Reading the interface of a minibinder against YtkD

The starting design is a helical minibinder of 67 residues, modelled lying across a helix and the neighboring strands of YtkD, an 8-oxo-dGTP diphosphatase from Bacillota. Every verdict on binding comes from a predicted rating of the interface, and the structures too are computed rather than measured.

Target sequence: MKVSFYESVAEHDLKFAVIISRYLKQWVFCKHKQRKTFEIPGGHRENGESIEACARRELYEETGAVTYTLERLCDYGVVEKTGSKESFGTIFYAEIEKMADLPDSEIEKIFLSKELPECWTYPEIQPYMIDEYKRRRGS

Starting binder: QVLTDEEAKRAFVGRQARFVQRDLDEALARGASERIVQFFRGMLAMTGQQLAQPENYLPEFREVQRQ

The predicted pose of the binder on its target:
């Protein structure tokens, strides 16, 4: 499995939104009810939805965030194995000001931390997305 | 000119409301499912409720809600 980063991918090819989020100077992660791992908020784009609209919907559904800035960072592609078709998404950054109660979903709880988790749901993807964010923000 | 904290919050909420309205308009124009349309209608309403509370609202967004 390999992740690559792009400045632009055609919108109709973008299937996922990922939202690297901070709240009160802490990273925001999700824990799925059926998993012991953490993940960056995100999800699949629905038909008729722009990728930015997808990001806003998924951010609310998975974290309860209601007031925030949202900025597109870049697009990304994942190839699961040699010969597999590349699938694409967009990485956003959100600075969250206010969260509501978490809506009914498969997410057990949000996790706020100044430190990145060691146990990722997608260890071959999600740490590299954080690294790319840091690179673009001037580490 | 650096914005005050209240001016910055006002700008954030105002931009949020405009983006959510655009999301709804695009979803309608693109034929999104009823679930997606109702999600953004709900989010737009929730943004209005945030602005109706004294500690969270902005004058410019409150004025839009009155129209």
């Amino acid at each position: 499995m390999k992740v690559s980063f792009y400045e632009s991918v055609a919108e109709h090819d973008l299937k996922f939104a990922v939202i690297i989020s901070r709240y009160l100077k802490q990273w925001v992660f999700c824990k799925h009810k059926q998993r012991k791992t953490f993940e960056i908020p995100g999800g699949h784009r629905e038909n008729g939805e722009s990728i930015e609209a997808c990001a806003r919907r998924e951010l609310y559904e998975e974290t309860g965030a209601v007031t925030y800035t949202l900025e597109r960072l870049c697009d990304y592609g994942v190839v699961e194995k040699t010969g597999s078709k590349e699938s694409f998404g967009t990485i956003f950054y959100a600075e969250i000001e206010k969260m509501a109660d978490l809506p009914d979903s498969e997410i057990e709880k949000i996790f706020l931390s100044k430190e990145l988790p060691e146990c990722w749901t997608y260890p071959e993807i999600q740490p590299y997305m954080i690294d790319e964010y840091k690179r673009r923000r001037g580490s | 000119q650096v914005l005050t904290d209240e001016e910055a919050k006002r700008a954030f909420v105002g931009r949020q409301a405009r983006f959510v309205q655009r999301d709804l308009d695009e979803a309608l124009a693109r034929g999104a499912s009823e679930r997606i349309v109702q999600f953004f209608r709900g989010m737009l309403a929730m943004t209005g409720q945030q602005l109706a509370q004294p500690e969270n609202y902005l004058p410019e967004f409150r004025e839009v809600q009155r129209q």

The binder's first helix sets Phe12 and Gln16 against the target strand running from Val66 to Thr69, and Phe19 and Asp23 against target Arg56. Its second helix covers target Arg57 and Tyr60 with hydrophobic side chains, while binder Arg35 pairs with target Glu46 and Glu61. Each trial alters the running best, initially this design, and is compared with it. Changed residues are always the binder's, and the residues they touch are the target's.

What happens with F19Q+F39Y, which makes two aromatic positions more polar? Phe19 in the first helix rests on Arg56, and Phe39 in the second on Arg57 and Tyr60. The score is about level, so the starting design stays. Gln19 still lies against Arg56, and Tyr39 adds Glu61 to the old contacts, while binder Arg22 and Arg30 lose their salt bridges. Neither position seems to require phenylalanine itself.

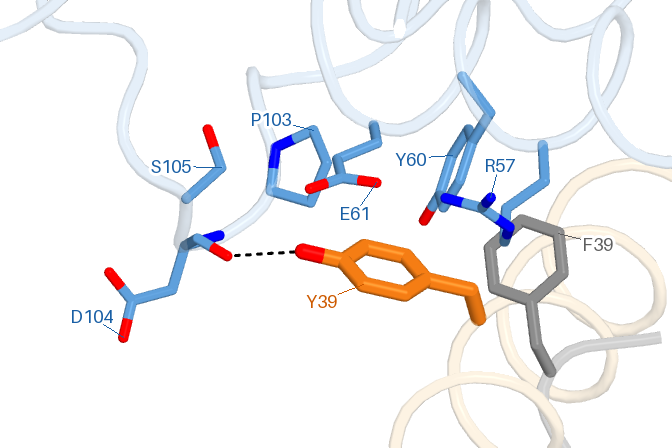
F39Y near target Arg57, Tyr60 and Glu61, with the old side chain gray, the new one orange and the target's residues blue. Here and below, any dashes link polar atoms that lie close in one sampled model; the discussion ignores those that don't recur across predictions.

How does F12M+Q16M+F39Y fare? Phe12 packs against Thr67 and Thr69, Gln16 hydrogen-bonds to Tyr68 and the Val66 backbone, and Phe39 covers Arg57 and Tyr60. The calculation again shows no real preference, and nothing is kept. Both methionines lie on Thr67 and Tyr68, Met12 also reaches Glu97, and Tyr39 touches Glu61. The added packing may offset the lost hydrogen bonds.

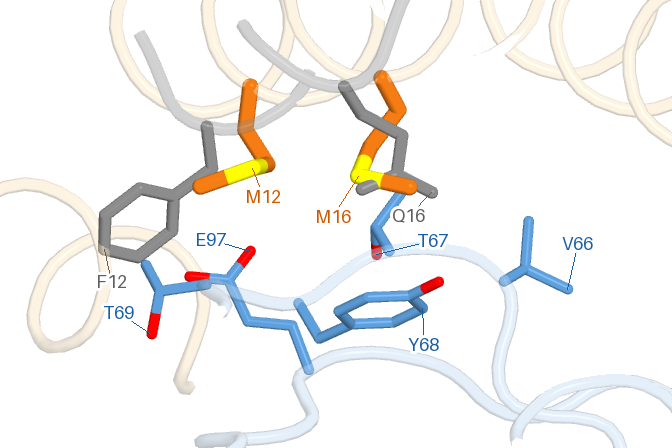
F12M and Q16M beside target Val66, Thr67, Tyr68, Thr69 and Glu97.

What comes of F19E+F39A+Q50M? It replaces the rings resting on Arg56 and on Arg57 and Tyr60, along with a second-helix glutamine that hydrogen-bonds to Lys98. The modelled interaction gets stronger, and this becomes the running best. In a shifted pose, Glu19 forms a salt bridge with Arg56 despite the nearby negative charge of Glu52. Ala39 touches only Arg57, and Met50 spreads over Val66, Thr67 and Lys98. Charge pairing and broader packing are both plausible gains, but no change can be credited alone.

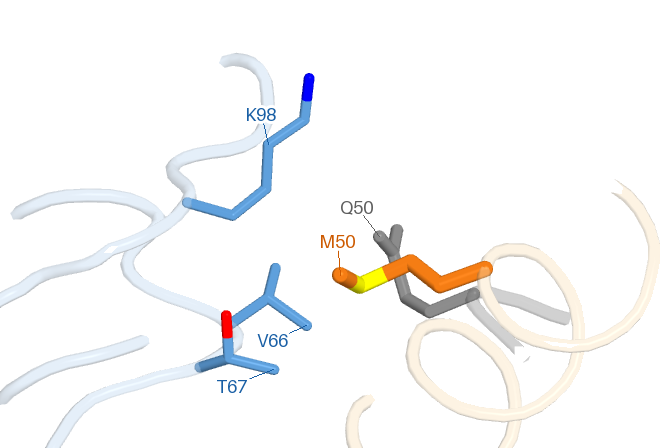
Q50M with target Val66, Thr67 and Lys98.

What does A27Q do at a first-helix alanine that only grazes Gly48? It is strongly disfavored by the calculation and is dropped. The model cannot place the binder with confidence, so there are no new contacts to read. One possibility is that a longer side chain crowds the spot where the helix meets this target loop.

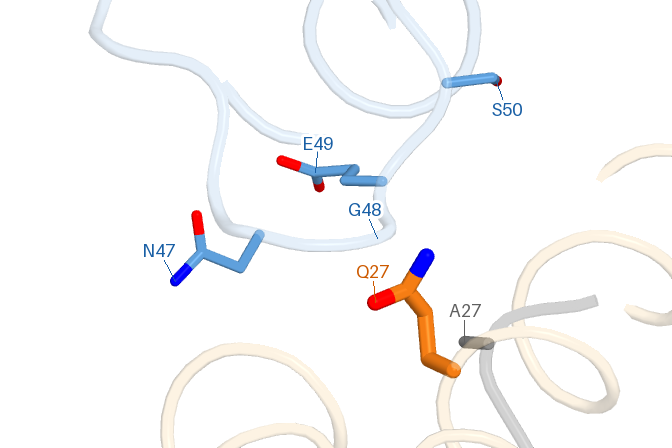
A27Q beside target Asn47, Gly48, Glu49 and Ser50.

Where does I36N+M50Y+Y57N lead? In the second helix, Ile36 packs on Glu46 and Arg57, and Met50 on Val66, Thr67 and Lys98. Tyr57 in the third helix hydrogen-bonds to Thr67 and Glu97 and leans on Lys98. The variant is inferior by the score and is set aside. The pose moves, with Asn36 hydrogen-bonding to Glu46 and Arg57 and Tyr50 keeping the methionine's partners, but Asn57 has no lasting contact. The new hydrogen bonds may not repay the loss of an aromatic contact and a hydrophobic side chain.

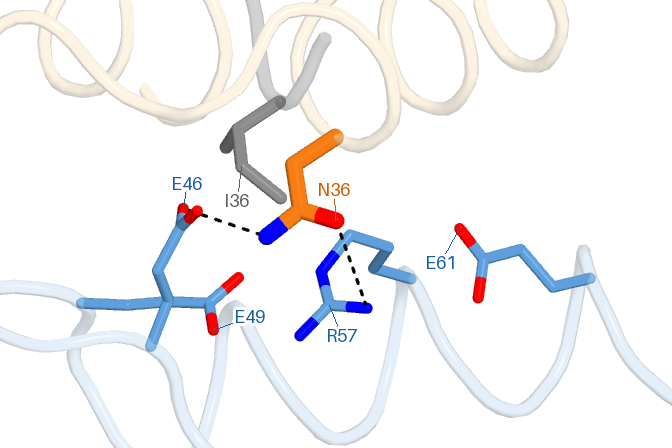
I36N among target Glu46, Glu49, Arg57 and Glu61.

What is the effect of E19K+R35L+M43L? Glu19 pairs with Arg56, Arg35 pairs with Glu46 and Glu61, and Met43 in the second helix lies across Arg56, Arg57 and Tyr60. The modelled interaction gets much weaker, and the changes are discarded. No reliable pose emerges. Putting lysine beside an arginine while removing the partner of two glutamates probably spoils the charge match, and the part played by Leu43 cannot be separated.

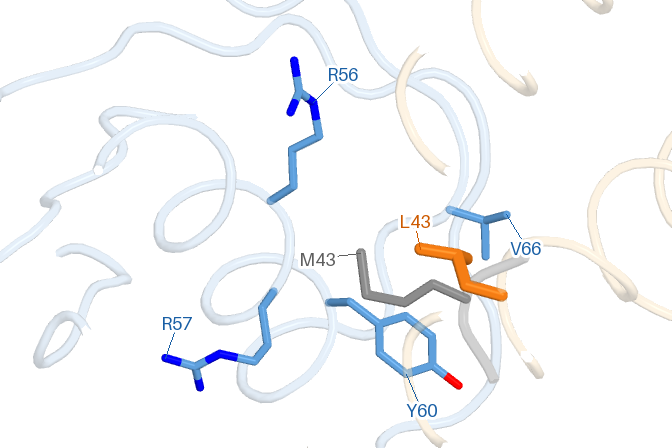
M43L, with the variant laid onto the earlier design's pose, near target Arg56, Arg57, Tyr60 and Val66.

How does the interface respond to Q16L+R30H? Gln16 now packs along Val66, Thr67 and Tyr68 and hydrogen-bonds to both the backbone and side chain of Tyr68. Arg30, late in the first helix, rests on Gly48. The calculation disfavors the pair, so the running best stands. Leu16 packs on Thr67 and Tyr68 but cannot make those hydrogen bonds, and His30 hardly reaches Gly48. Either loss could matter, although methionine at 16 is tolerated in an earlier combination.

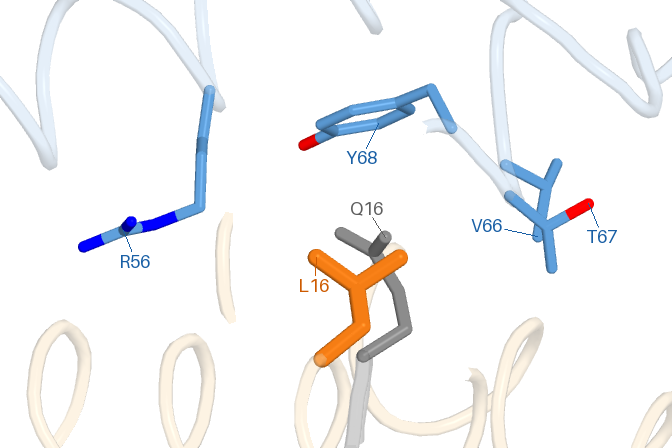
Q16L with target Arg56, Val66, Thr67 and Tyr68.

What about G31Y, in the loop between the first two helices, where the glycine makes no persistent target contact? By the score it is far inferior, and it is not kept. The binder has no dependable placement. Glycine allows backbone angles that other residues adopt poorly, so the turn may need it, or the ring may simply not fit.

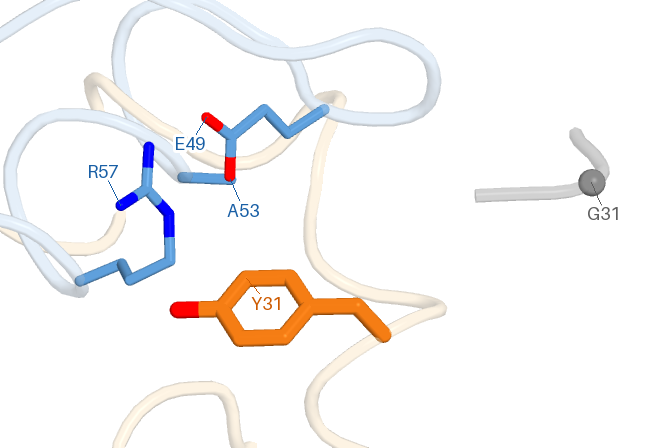
G31Y, with the variant laid onto the earlier design's pose, near target Glu49, Ala53 and Arg57.

What follows from G14E+P59E, in the first and third helices, where neither old residue holds a target contact? The calculation favors the pair, and both join the running best. Neither glutamate steadily touches the target either. Binder Phe40 gains Glu49 and binder Tyr57 slips off Lys98, which does little to explain the result. Glycine and proline often destabilize helices, so a steadier binder is a reasonable guess.

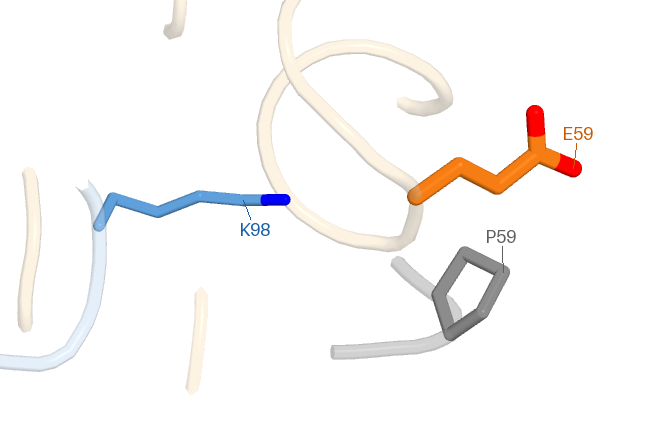
P59E near target Lys98, with the old binder laid onto the new pose.

How does D23E go, adding one carbon to a first-helix aspartate that packs on Ala53 and forms a salt bridge with Arg56? The modelled interaction weakens sharply, and Asp23 stays. No trustworthy pose is found. Since the charge is unchanged, the likely issue is length: the shorter acid may be what fits between the two helices.

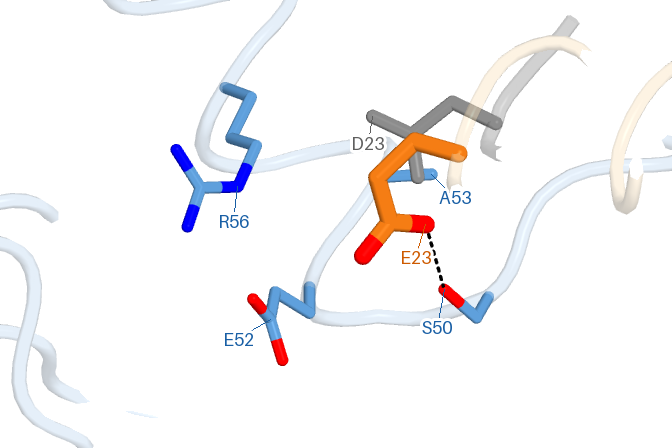
D23E facing target Ser50, Glu52, Ala53 and Arg56.

What does E26H bring to a first-helix position that just brushes Gly48 and Ser50? The score is essentially unchanged, and the glutamate is retained. His26 hydrogen-bonds to the Gly48 backbone, and binder Ile36 picks up Glu49. A hydrogen bond at the rim may be worth little because water can supply the same thing.

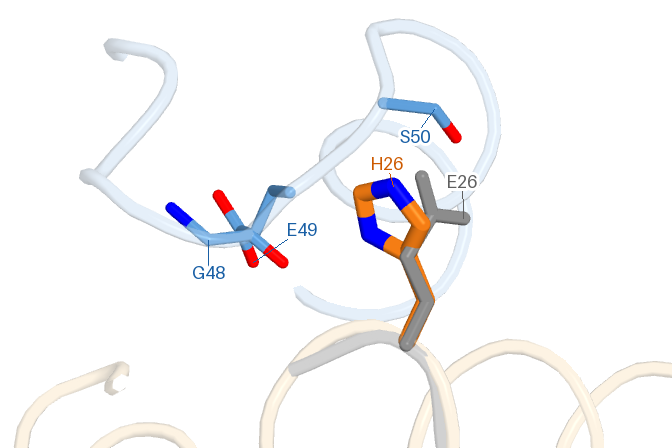
E26H next to target Gly48, Glu49 and Ser50.

How does E26K+A27I+F61M turn out? Glu26 and Ala27 skim the loop around Gly48, and Phe61 in the third helix has no stable contact. This set is heavily disfavored by the calculation and is left behind. Ile27 packs on Glu49, while Lys26 and Met61 hold no target contact. Binder Phe40 loses Glu49, and binder Gln16 trades its backbone partner from Tyr68 to Val66. Given the glutamine result, bulk at 27 is a suspect, though it is not isolated here.

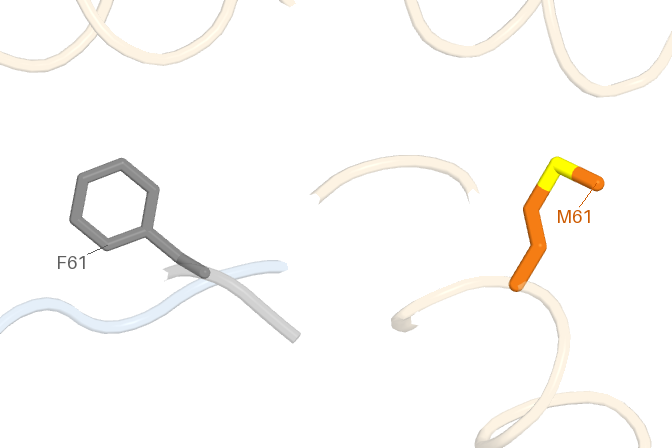
F61M, with the old binder laid onto the new pose and no target residue close enough to be drawn.

What results from K9I+E60D? Lys9 in the first helix lightly touches Glu97, as Glu60 in the third does Lys98. The modelled interaction gets weaker, so neither is carried forward. Ile9 makes no steady contact, whereas Asp60 forms a salt bridge with Lys98. The contacts do not explain the decline, though aspartate is generally less comfortable in a helix than glutamate.

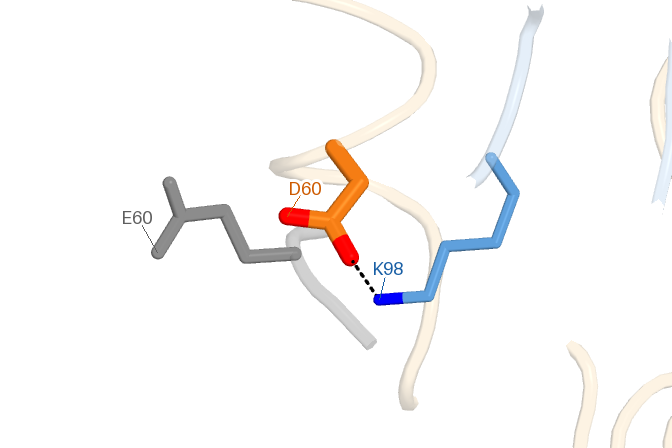
E60D near target Lys98, with the old binder laid onto the new pose.

What happens when Q16E swaps an amide for an acid at the residue that lies along Val66 to Tyr68 and hydrogen-bonds to Tyr68? The design is much inferior by the score, and the glutamine remains. Glu16 keeps only its packing on Thr67. A carboxylate cannot donate a hydrogen bond and is costly to bury, which may be why neutral methionine and leucine do less harm in their trials.

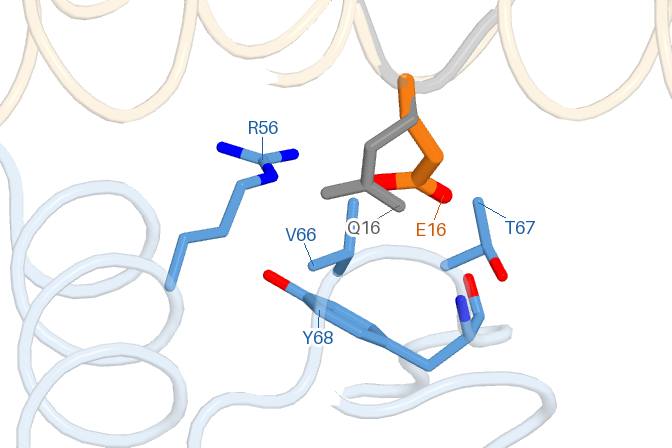
Q16E against target Arg56, Val66, Thr67 and Tyr68.

How does F12M+R35L compare? Phe12 now spans Thr67, Tyr68, Thr69 and Glu97, and Arg35 bridges Glu46 and Glu61. The calculation strongly disfavors it, leaving the running best in place. Met12 keeps all those partners except Thr69, but Leu35 loses hold of the target. Since F12M appears in an earlier neutral trial and R35L in another steep decline, the lost salt bridges are the likelier cause.

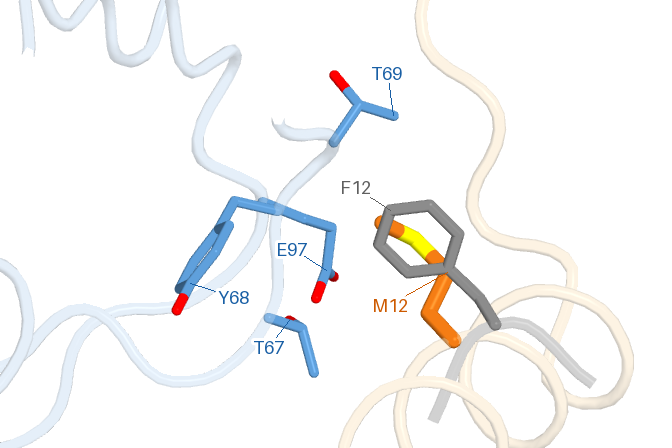
F12M over target Thr67, Tyr68, Thr69 and Glu97.

What does K9F do in place of the lysine that sits at the edge of Glu97? It is superior by the score and becomes the running best. Phe9 has no consistent target contact, but binder Arg15 gains a hydrogen bond to the Tyr68 backbone, binder Ile36 meets Glu49, and binder Tyr57 returns to Lys98. The effect seems indirect, perhaps through packing within the binder. The earlier isoleucine trial, clouded by its second change, gives no sign that any hydrophobic residue would do.

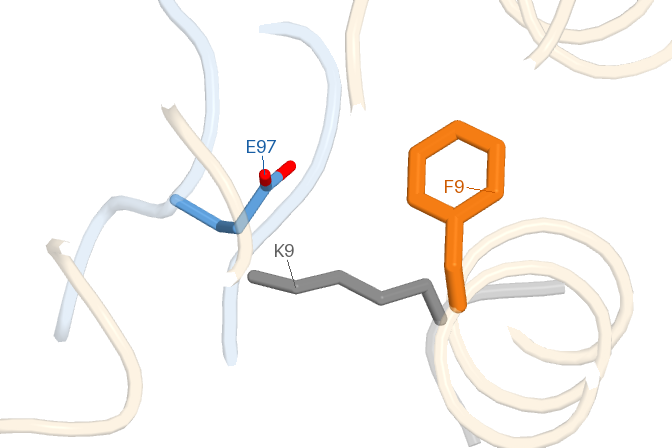
K9F near target Glu97.

What comes of A27L+F40W+M50K? Ala27 is just within reach of Gly48, Phe40 in the second helix sits on Glu49, Ala53 and Arg57, and Met50 covers Val66, Thr67 and Lys98. The modelled interaction becomes far weaker, and none is adopted. Leu27 packs on Gly48 and Glu49, Trp40 adds a hydrogen bond to Glu49, and Lys50 holds only Val66, including a bond to its backbone. The pose shifts and binder Phe12 leaves the target strand, so extra bulk may be levering the binder out of place.

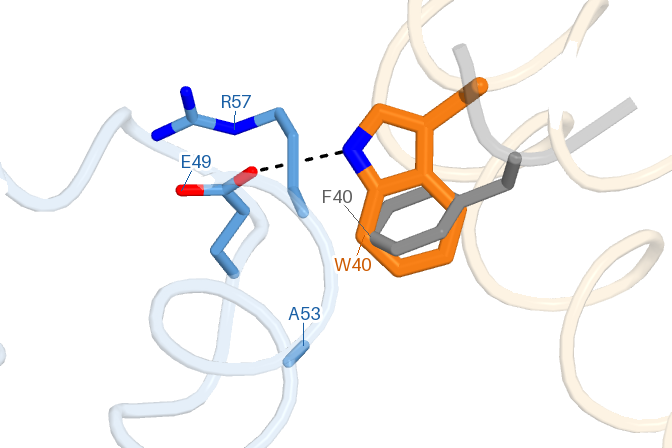
F40W with target Glu49, Ala53 and Arg57.

And how does F40T+E60M fare? Phe40 fills the space by Glu49, Ala53 and Arg57, while Glu60 now hydrogen-bonds to Tyr23 and pairs with Lys98. The variant is far inferior by the score and is not taken up. The model settles on no convincing pose. Shrinking a central hydrophobic residue and removing a charged anchor could each account for that.

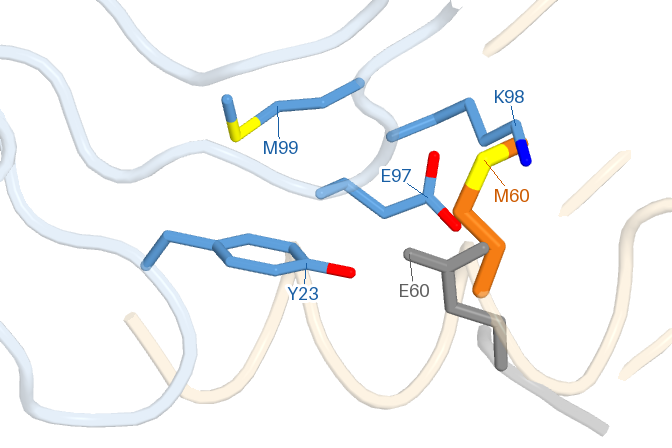
E60M, with the variant laid onto the earlier design's pose, near target Tyr23, Glu97, Lys98 and Met99.

The best design overall carries K9F+G14E+F19E+F39A+Q50M+P59E. It is far superior to the start by the score, and its interface is predicted with confidence.

Final binder: QVLTDEEAFRAFVERQAREVQRDLDEALARGASERIVQAFRGMLAMTGQMLAQPENYLEEFREVQRQ

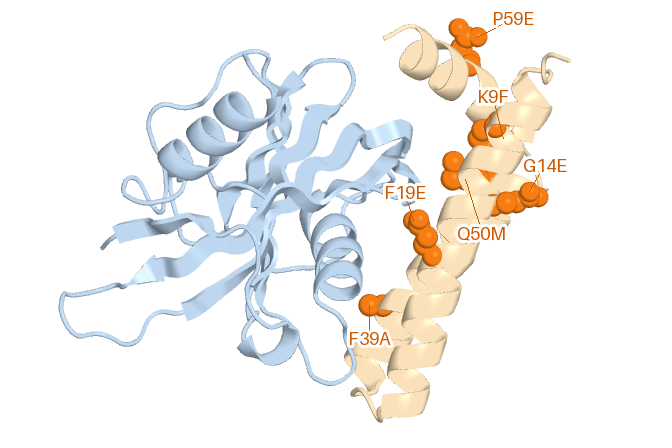
The whole final complex, with the target pale blue, the binder pale orange and the side chains that differ from the start as orange spheres.

Against this target, the predictions favor a hydrophobic center bordered by matched charges. Binder Ile36, Phe40 and Met43 cover the target helix around Arg57, with alanine sufficient at 39. Binder Phe12, Gln16 and Met50 hold the strand around Thr67, where position 16 does well with a neutral side chain able to hydrogen-bond. Target Arg56 suits acids at binder 19 and 23, specifically aspartate at 23. Target Glu46 and Glu61 suit arginine at binder 35, and target Lys98 is met by binder Tyr57 and Glu60. Several of these preferences are inferred from combined changes.

Away from direct contact, the predictions favor phenylalanine at binder 9 and the pair of glutamates at 14 and 59. They argue against enlarging binder Ala27, putting a ring at Gly31, lengthening Asp23, placing an acid at 16 or removing the charge at 35, and both variants that resize Phe40 fare poorly. An added hydrogen bond or salt bridge is not by itself a sign of stronger predicted binding.